# Reading the interface between an antibody Fv and a DUF3168 domain-containing protein

The surface that this antibody covers on its target, a DUF3168 domain-containing protein, takes in part of a helix, several strands and the neighbouring loops. It offers a cluster of aromatic side chains, acidic residues near the heavy chain, and a group of arginines near the light chain.

Target sequence: MLQNDLYQLLAKTGLDVYFYQTEEPVSPPYVVYLRDGTASWGSDDRNFIRKDSYIVEFYSVKQDAENQGKIETLLDSAGINYTTVESYLQDEGLYMVAFYFDIVRKV

Starting Fv: VH: QITLKESGPTLVKPTQTLTLTCTVSGFSLTDYGVHWIRQPPGKALEWLGVIYPNGHKNYNAAFMSRLTITKDNSKNQVVLTMNNMDPVDTATYYCARMDTTTSILDYWGQGTLVTVSS VL: DIQMTQSPSSLSASVGDRVTITCKASQDIKEYVAWYQQKPGKAPKLLIYDADIRATGVPDRFSGSGYGTDFTFTISSLQPEDIATYFCQQNVGYPFTFGQGTKLEIK

The predicted pose of the binder on its target:
């Protein structure tokens, strides 16, 4: 999967997708994605391979296995290995599932 | 070819509302968000906000109370509205496309200078 | 908000010189800095992103480096057409913020 397709991949869930944060009030459920660093390696002082780390955050009012499953299915179909962390955000009254994964690309 | 072009008034009186239109070509507003950025004379660029493919927005908190961004996907137009203009709002206003995965502003319009004075 | 502090504000150099411009972020932004060239009356042009990746079509004399808070942009051999203002931007999150710029002139 190409890096510039991540938004389009996530949008296939039918969920609203945002970069970084939402300033305008949005109704759960929704997805936020952000970049979490890059690793590079190559030769002759040039990087040829880059690994981009992402965090995809899924927000819902209740635990929502159906929509979480849509995200998991899309990541699986793209061959992306991920880990998850679930949190309940007391101040917001929301569940959040964070998906951590890397995408490798040649630069 | 990907292009963005800003259009609208070049002179606005204090307290009036500014309306600028960004007309895009070579890509769909259903695939890419469009950002508004301004550059006051002799100062750094200031990010104003973004409208997403689905129509949701994020605004810079410093402008949030008087800023509105809307769009018409079928007309390839994104519209910036800024209320209660003041001389300090004099700037060149740009629209730009963001690569939705990398968050890079990869294509910019040429900009339009808006002067706010009586 | 993440402040981007750029230096110098202006500089003058001869054709063939090595030119270095720095940018400091007020907090850790990893590699998420971009560098732009802006000629008078024109839109900014992206030169470098993710600290060290040249955008498509950008000559090899332009390079960038850095991680965390301290970033460097270099023109290895200044050419007459490089007269412009150069500025950095963090794109890790909203609001996107920009350096004040460096006006580059040829002696």
């Amino acid at each position: 999967m190409l890096q510039n397709d991540l938004y389009q991949l996530l949008a296939k869930t039918g969920l609203d997708v945002y970069f970084y944060q939402t300033e305008e009030p949005v109704s759960p459920p929704y997805v936020v994605y952000l970049r979490d660093g890059t690793a590079s390696w190559g030769s002759d002082d040039r990087n040829f391979i880059r690994k981009d780390s992402y965090i995809v955050e899924f927000y819902s009012v209740k635990q929502d296995a159906e929509n979480q499953g849509k995200i998991e299915t899309l990541l699986d179909s793209a061959g992306i290995n991920y880990t998850t962390v679930e949190s309940y955000l007391q101040d917001e009254g929301l569940y959040m599932v964070a998906f951590y994964f890397d995408i490798v690309r040649k630069v | 070819q990907i292009t963005l072009k800003e259009s609208g008034p070049t002179l606005v009186k204090p307290t009036q509302t500014l309306t600028l239109t960004c007309t895009v070509s070579g890509f769909s507003l259903t695939d890419y968000g469009v950002h508004w950025i301004r550059q006051p004379p002799g100062k750094a660029l200031e990010w104003l906000g973004v409208i997403y493919p689905n129509g949701h927005k994020n605004y810079n908190a410093a402008f949030m109370s008087r800023l509105t961004i809307t769009k018409d996907n079928s007309k390839n137009q994104v519209v910036l509205t800024m209320n209660n203009m003041d001389p300090v709002d004099t700037a060149t206003y740009y629209c730009a496309r963001m690569d939705t995965t990398t968050s890079i502003l990869d294509y910019w319009g040429q900009g339009t200078l808006v002067t706010v004075s009586s | 908000d993440i402040q981007m502090t750029q230096s110098p504000s202006s500089l003058s150099a001869s054709v063939g010189d090595r030119v270095t411009i720095t940018c400091k972020a007020s907090q850790d932004i990893k590699e998420y800095v971009a560098w732009y060239q802006q000629k008078p009356g024109k839109a900014p042009k992206l030169l470098i992103y993710d600290a060290d990746i040249r955008a498509t079509g950008v000559p090899d004399r332009f390079s960038g480096s850095g991680y965390g808070t301290d970033f460097t942009f270099t023109i290895s051999s200044l050419q007459p057409e490089d007269i412009a203002t150069y500025f950095c931007q963090q794109n890790v999150g909203y609001p996107f913020t920009f350096g004040q710029g460096t006006k580059l002139e040829i002696k």

All structures and outcomes here are computed rather than measured, with each effect resting on how a structure prediction rates the interface. Binder residues carry H: for the heavy chain or L: for the light chain, and target residues have no prefix. Numbering runs sequentially along each chain. Each variant is built from and compared with the reference, the best design so far.

## H: G to I at position 33 and H to R at position 56

What follows from placing isoleucine in CDR-H1 and arginine in CDR-H2?

A large predicted gain follows, and this variant becomes the reference. H:H56 lay against Y18 and V26, hydrogen bonding to Y18. H:R56 stays against Y18 and forms salt bridges with D16 and E23, a good match for this acidic patch. H:I33 brushes Y7 and Y33, where glycine made no steady contact. The salt bridges are a plausible cause, but the two swaps are not separated.

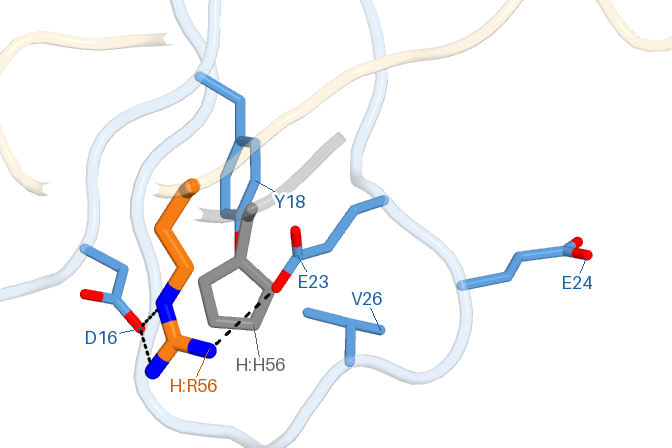
H to R at position 56 of the heavy chain is shown with D16, Y18, E23, E24 and V26, the old side chain gray, the new one orange and the target's residues blue. Only one of the repeated predictions is pictured each time, with dashes for its possible hydrogen bonds; the text counts only contacts that most of the models share.

## L: D to Q at position 52 and F to K at position 96

How does the light chain respond to losing an acid and gaining a base?

It makes a far poorer predicted binder, with no reliable pose to inspect. In the reference, L:D52 pairs with R50 and L:F96 rests on F19. Glutamine cannot keep that salt bridge, and lysine brings charge to a nonpolar contact, so either could be responsible.

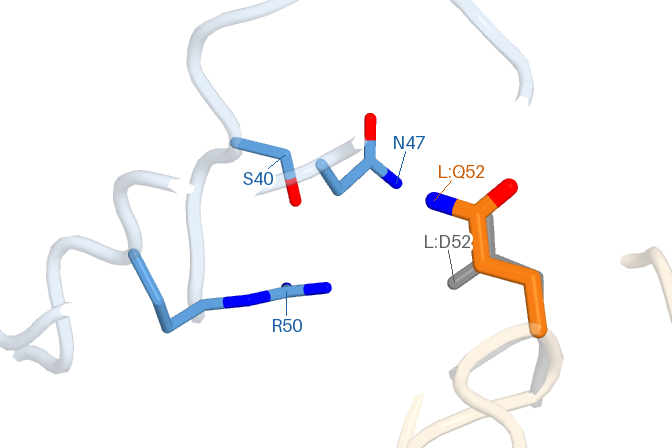
D to Q at position 52 of the light chain is laid onto the reference pose beside S40, N47 and R50.

## H: T to E at position 102 and S to E at position 103; L: Y to W at position 32

What do two glutamates and a larger ring do?

They are predicted to weaken binding. H:E102 trades a backbone hydrogen bond to R35 for a salt bridge, and H:E103 keeps the F19 contact while bonding to Y33. L:W32 extends over D36 but loses the tyrosine's bond to the G37 backbone. H:M98, H:T100 and H:T101 also lose contacts, suggesting that a disturbed CDR-H3 offsets the additions.

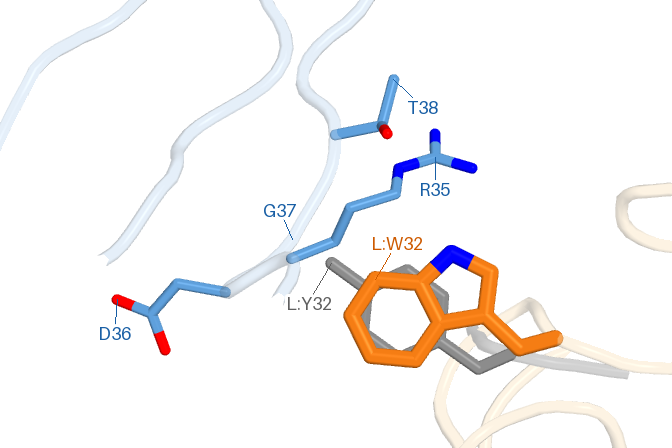
Y to W at position 32 of the light chain appears with R35, D36, G37 and T38.

## H: R to F at position 56, K to Y at position 57 and D to N at position 99

What happens when these charged residues become neutral?

The result is a predicted loss. H:F56 lies against Y18 and V26 without the arginine's salt bridges, and H:Y57 touches E24 where the lysine's backbone bonded to E23. H:N99 settles against N4, previously only grazed. Removing positive charge beside the acidic patch is a likely contributor.

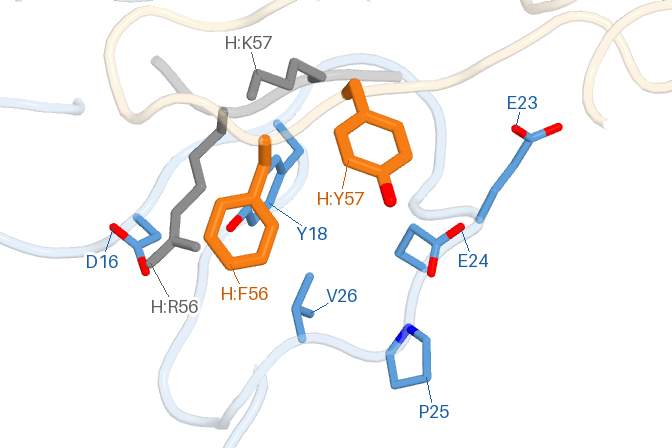
The heavy-chain swaps R to F at position 56 and K to Y at position 57 are drawn with D16, Y18 and E23 to V26.

## H: D to I at position 31; L: G to P at position 93 and Y to T at position 94

How does reshaping CDR-H1 and CDR-L3 together turn out?

Predicted binding weakens sharply, and the complex cannot be placed with confidence. In the reference, the H:D31 backbone bonds to Q8, L:G93 skims F19 and Y20, and L:Y94 covers F19, Y20 and Q21. Threonine probably cannot cover as much, and proline may distort the loop.

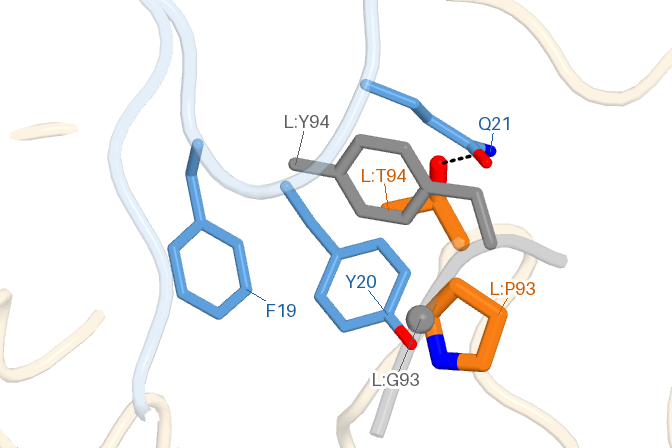
The light-chain swaps Y to T at position 94 and G to P at position 93 are shown near F19, Y20 and Q21.

## L: G to A at position 93

Does an added methyl group in CDR-L3 matter?

Predicted binding is essentially unchanged, so the reference stays. L:A93 rests on Y20, which glycine only skimmed, while H:D31 loses its bond to Q8. There appears to be room for a small side chain, with no net benefit.

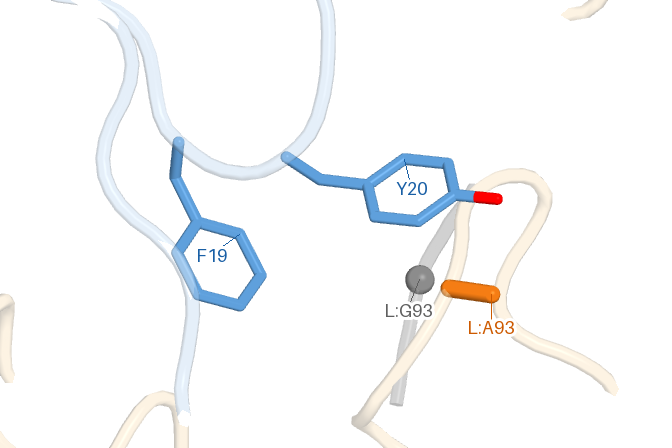
G to A at position 93 of the light chain sits beside F19 and Y20.

## H: T to D at position 100; L: F to W at position 96

What comes of an acid in CDR-H3 and tryptophan in CDR-L3?

The pair gives a large predicted loss. H:D100 stays against Y7 and bonds to its backbone, but the threonine's hydrogen bonds to N4 and Y33 disappear, as does the bond from H:T101 to L6. L:W96 still meets F19. Aspartate may be unwelcome near the acidic D5, or the larger ring may shift the fit.

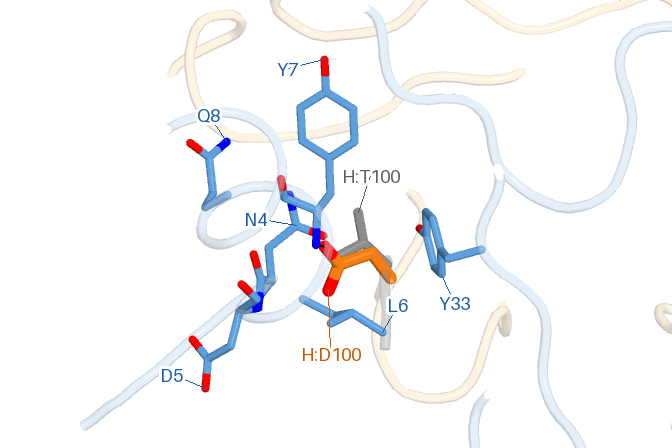
T to D at position 100 of the heavy chain is drawn with N4 to Q8 and Y33.

## H: S to R at position 103

How does arginine fare in place of this CDR-H3 serine?

This swap alone is predicted to weaken binding greatly, leaving no dependable pose. H:S103 fits against F19, which H:M98, L:Y94 and L:F96 also surround. A long, charged side chain probably has no room in that crowded, largely nonpolar spot.

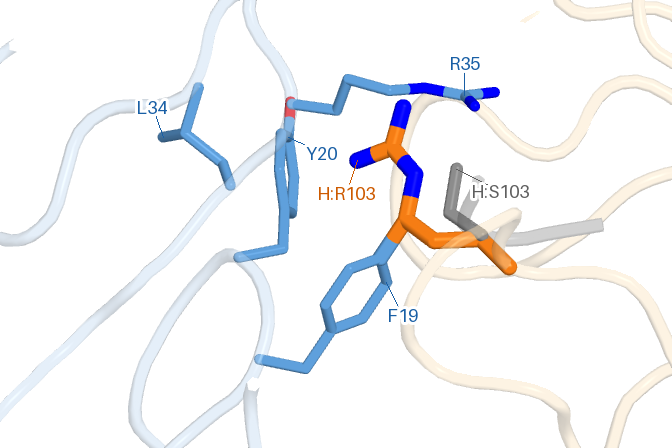
S to R at position 103 of the heavy chain appears with F19, Y20, L34 and R35.

## H: I to W at position 33; L: Y to E at position 49

What is the effect of tryptophan in CDR-H1 with glutamate in the light-chain framework?

The variant is a poorer predicted binder. Both old residues hardly reached the target, whereas H:W33 presses on Y7, F19 and Y33 and L:E49 forms a salt bridge with R50. However, H:M98 leaves F19 and H:T101 loses its bond to N4, so the added contacts may come at the expense of CDR-H3's fit.

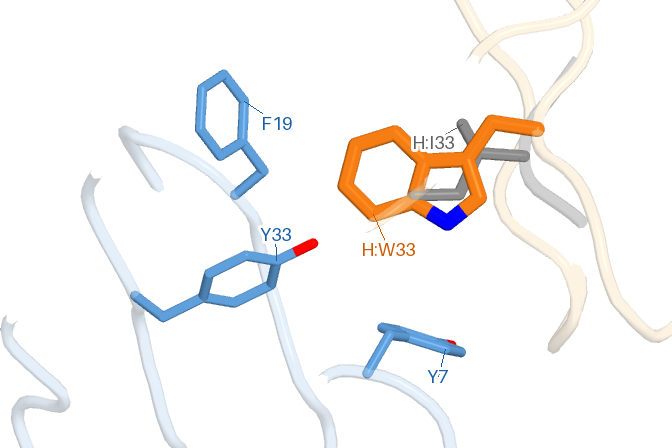
I to W at position 33 of the heavy chain is shown among Y7, F19 and Y33.

## H: Y to H at position 52 and R to H at position 56; L: Y to F at position 32

Where do two histidines and a phenylalanine leave the design?

They leave it with a predicted loss. H:H52 keeps the tyrosine's contacts with Y18 and the F19 backbone but misses Y7. H:H56 touches Y18 and T22 and bonds to the E23 backbone, giving up the salt bridges. L:F32 stays on R35 and G37 without the hydroxyl's hydrogen bond. The CDR-H2 changes offer a plausible explanation, though no swap is isolated.

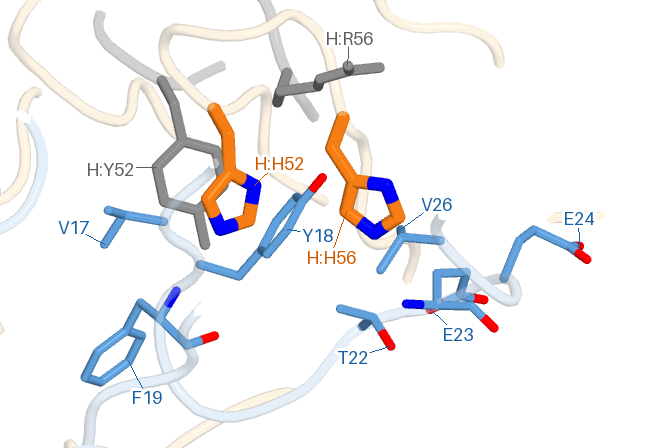
The heavy-chain swaps R to H at position 56 and Y to H at position 52 appear with target residues including Y18, F19, T22 and E23.

## H: Y to L at position 52; L: Y to F at position 49 and Y to N at position 94

What happens when these three tyrosines are replaced?

A much poorer predicted binder results, and its placement is uncertain. In the reference, H:Y52 lies against Y7 and Y18, L:Y94 spans F19 to Q21, and L:Y49 only grazes R105. Losing the rings that face the aromatic cluster seems the likeliest cost.

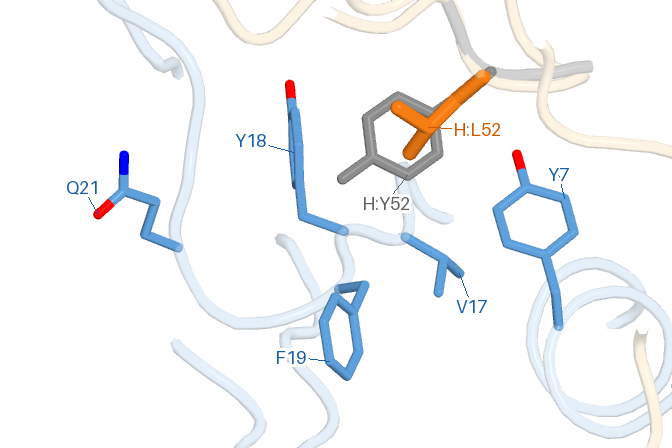
Y to L at position 52 of the heavy chain is overlaid on the reference pose with Y7, V17, Y18, F19 and Q21.

## H: Y to W at position 52; L: K to L at position 30

How do tryptophan in CDR-H2 and leucine in CDR-L1 perform?

The predicted loss is large, and no trustworthy pose emerges. Leucine cannot make the salt bridge that L:K30 forms with D36. Tryptophan may also fit badly where H:Y52 meets Y7 and Y18 and bonds to the F19 backbone. Their shares cannot be told apart.

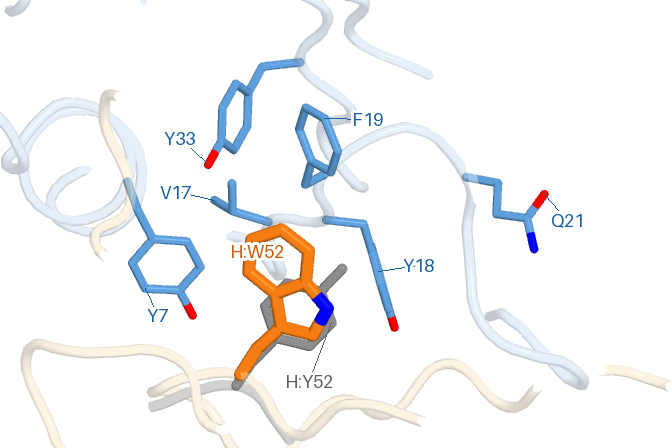
Y to W at position 52 of the heavy chain is placed on the reference pose among target residues including Y7, Y18, F19 and Y33.

## H: N to S at position 58 and T to L at position 101; L: D to Y at position 50

What does exchanging these three polar residues do?

It is predicted to weaken binding. H:S58 loses the asparagine's bonds to the Q21 and T22 backbone. H:L101 rests on Y54 but lacks the hydroxyl that bonded to the backbone of N4, D5 and L6. L:Y50 makes only glancing contact where aspartate paired with R35. Each swap removes a polar interaction, so all may contribute.

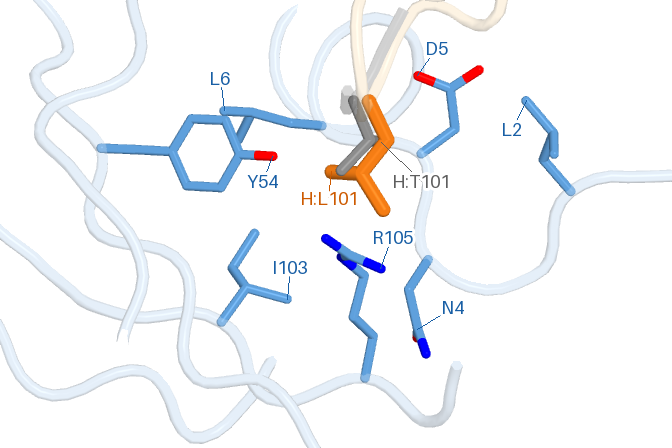
T to L at position 101 of the heavy chain is drawn with target residues including N4, D5, L6 and Y54.

## H: N to G at position 58; L: D to L at position 50

How do glycine and leucine fare at these sites?

Together they bring a steep predicted loss, with no settled binding arrangement. Neither can reproduce the reference's side-chain bonds, from H:N58 to the Q21 and T22 backbone and from L:D50 to R35. Any relief of repulsion between L:D50 and the target's D52 apparently fails to compensate.

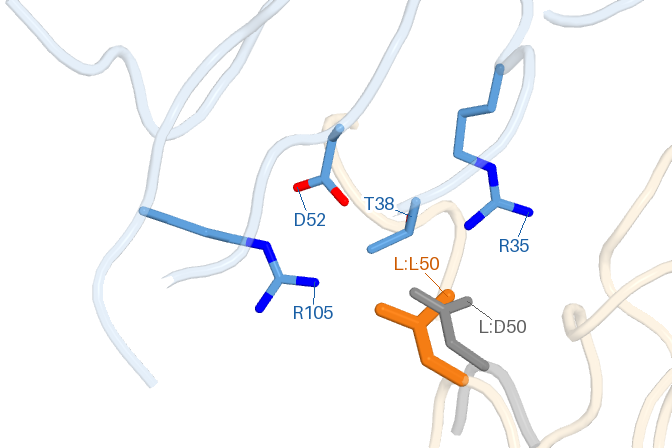
D to L at position 50 of the light chain is shown with the target's R35, T38, D52 and R105.

## H: R to Q at position 56 and T to G at position 100; L: Y to F at position 32

What results from smaller residues in three different loops?

This is a better predicted binder, and all three swaps enter the reference. H:Q56 exchanges the salt bridges for contact with V26 and a bond to the P25 backbone, while staying on Y18. H:G100 gives up N4 and Y7, and its backbone bonds to D5 as well as Y33. L:F32 remains against R35 and G37 without the hydrogen bond. The contacts do not clearly explain the gain, although glycine may let CDR-H3 settle more comfortably.

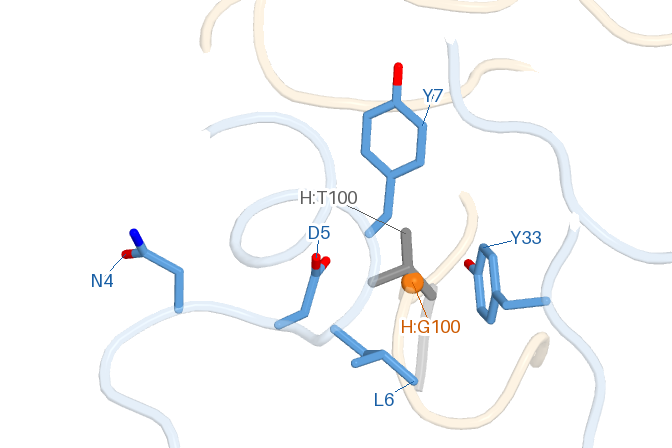
T to G at position 100 of the heavy chain appears with N4 to Y7 and Y33.

## H: I to V at position 33 and T to F at position 102; L: F to Y at position 32

What changes with a shorter branch, a new ring and a restored hydroxyl?

Predicted binding stays about level, and the swaps are not kept. H:V33 touches Y7 as isoleucine did. H:F102 lies against R35 and R105, where threonine made little contact, and L:Y32 regains the bond to G37. These sites may be tolerant, or opposing effects may cancel.

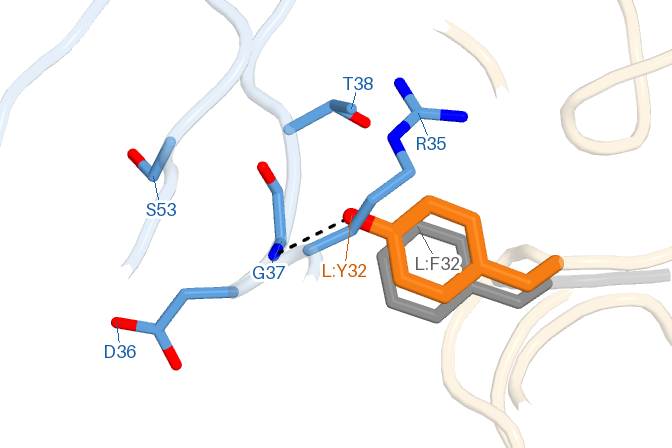
F to Y at position 32 of the light chain is drawn with R35 to T38 and S53.

## H: Q to R at position 56

How does arginine compare with glutamine when nothing else is swapped?

Arginine is predicted to strengthen binding and joins the reference. It keeps Y18, leaves P25 and V26, and restores the salt bridges to D16 and E23. Nearby, H:Y52 regains Y7, while H:K57 and H:N58 bond to E23 and T22, respectively. This isolated swap supports a preference for positive charge here. It also implies that the gain accompanying glutamine came from H:G100, L:F32 or both.

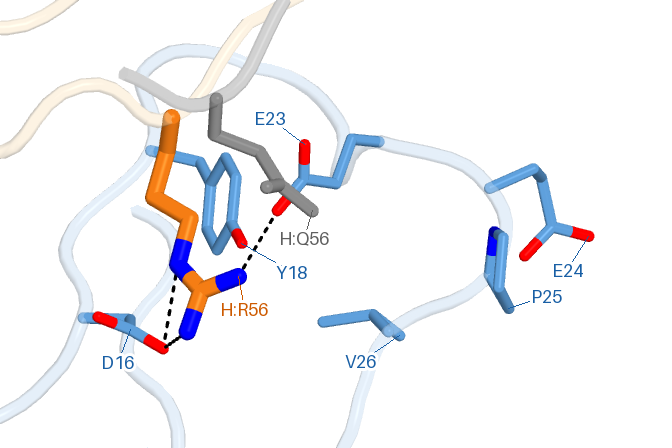
Q to R at position 56 of the heavy chain is shown with D16, Y18 and E23 to V26.

## The resulting design and what the target wants

The best design overall is this last variant, a far better predicted binder than the start. It differs by carrying H:I33, H:R56, H:G100 and L:F32.

Final Fv: VH: QITLKESGPTLVKPTQTLTLTCTVSGFSLTDYIVHWIRQPPGKALEWLGVIYPNGRKNYNAAFMSRLTITKDNSKNQVVLTMNNMDPVDTATYYCARMDGTTSILDYWGQGTLVTVSS VL: DIQMTQSPSSLSASVGDRVTITCKASQDIKEFVAWYQQKPGKAPKLLIYDADIRATGVPDRFSGSGYGTDFTFTISSLQPEDIATYFCQQNVGYPFTFGQGTKLEIK

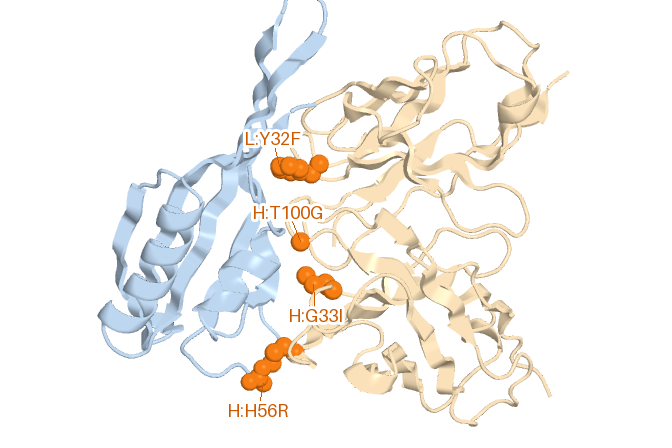
The whole final complex shows the target in pale blue and the binder in pale orange, with side chains that differ from the start as orange spheres.

The predictions favor a close fit around the aromatic cluster of Y7, Y18, F19 and Y20. The rings of H:Y52, L:Y94 and L:F96 supply it, along with moderate nonpolar side chains at H:I33 and H:M98 and a small one at H:S103.

Around that cluster, they favor complementary charges. The clearest case is H:R56 between D16 and E23. Support for L:K30 opposite D36, and for L:D50 and L:D52 opposite the arginines, comes only from combined swaps. The same caution applies to the backbone-binding polar residues H:N58 and H:T101, to glycine at H:100, and to phenylalanine or tyrosine at L:32.

The predictions argue against arginine at H:103, and against combinations that strip the central rings, enlarge interface residues to tryptophan or add acids to CDR-H3. Extra contacts alone do not assure a predicted gain, especially when existing ones are lost to make them.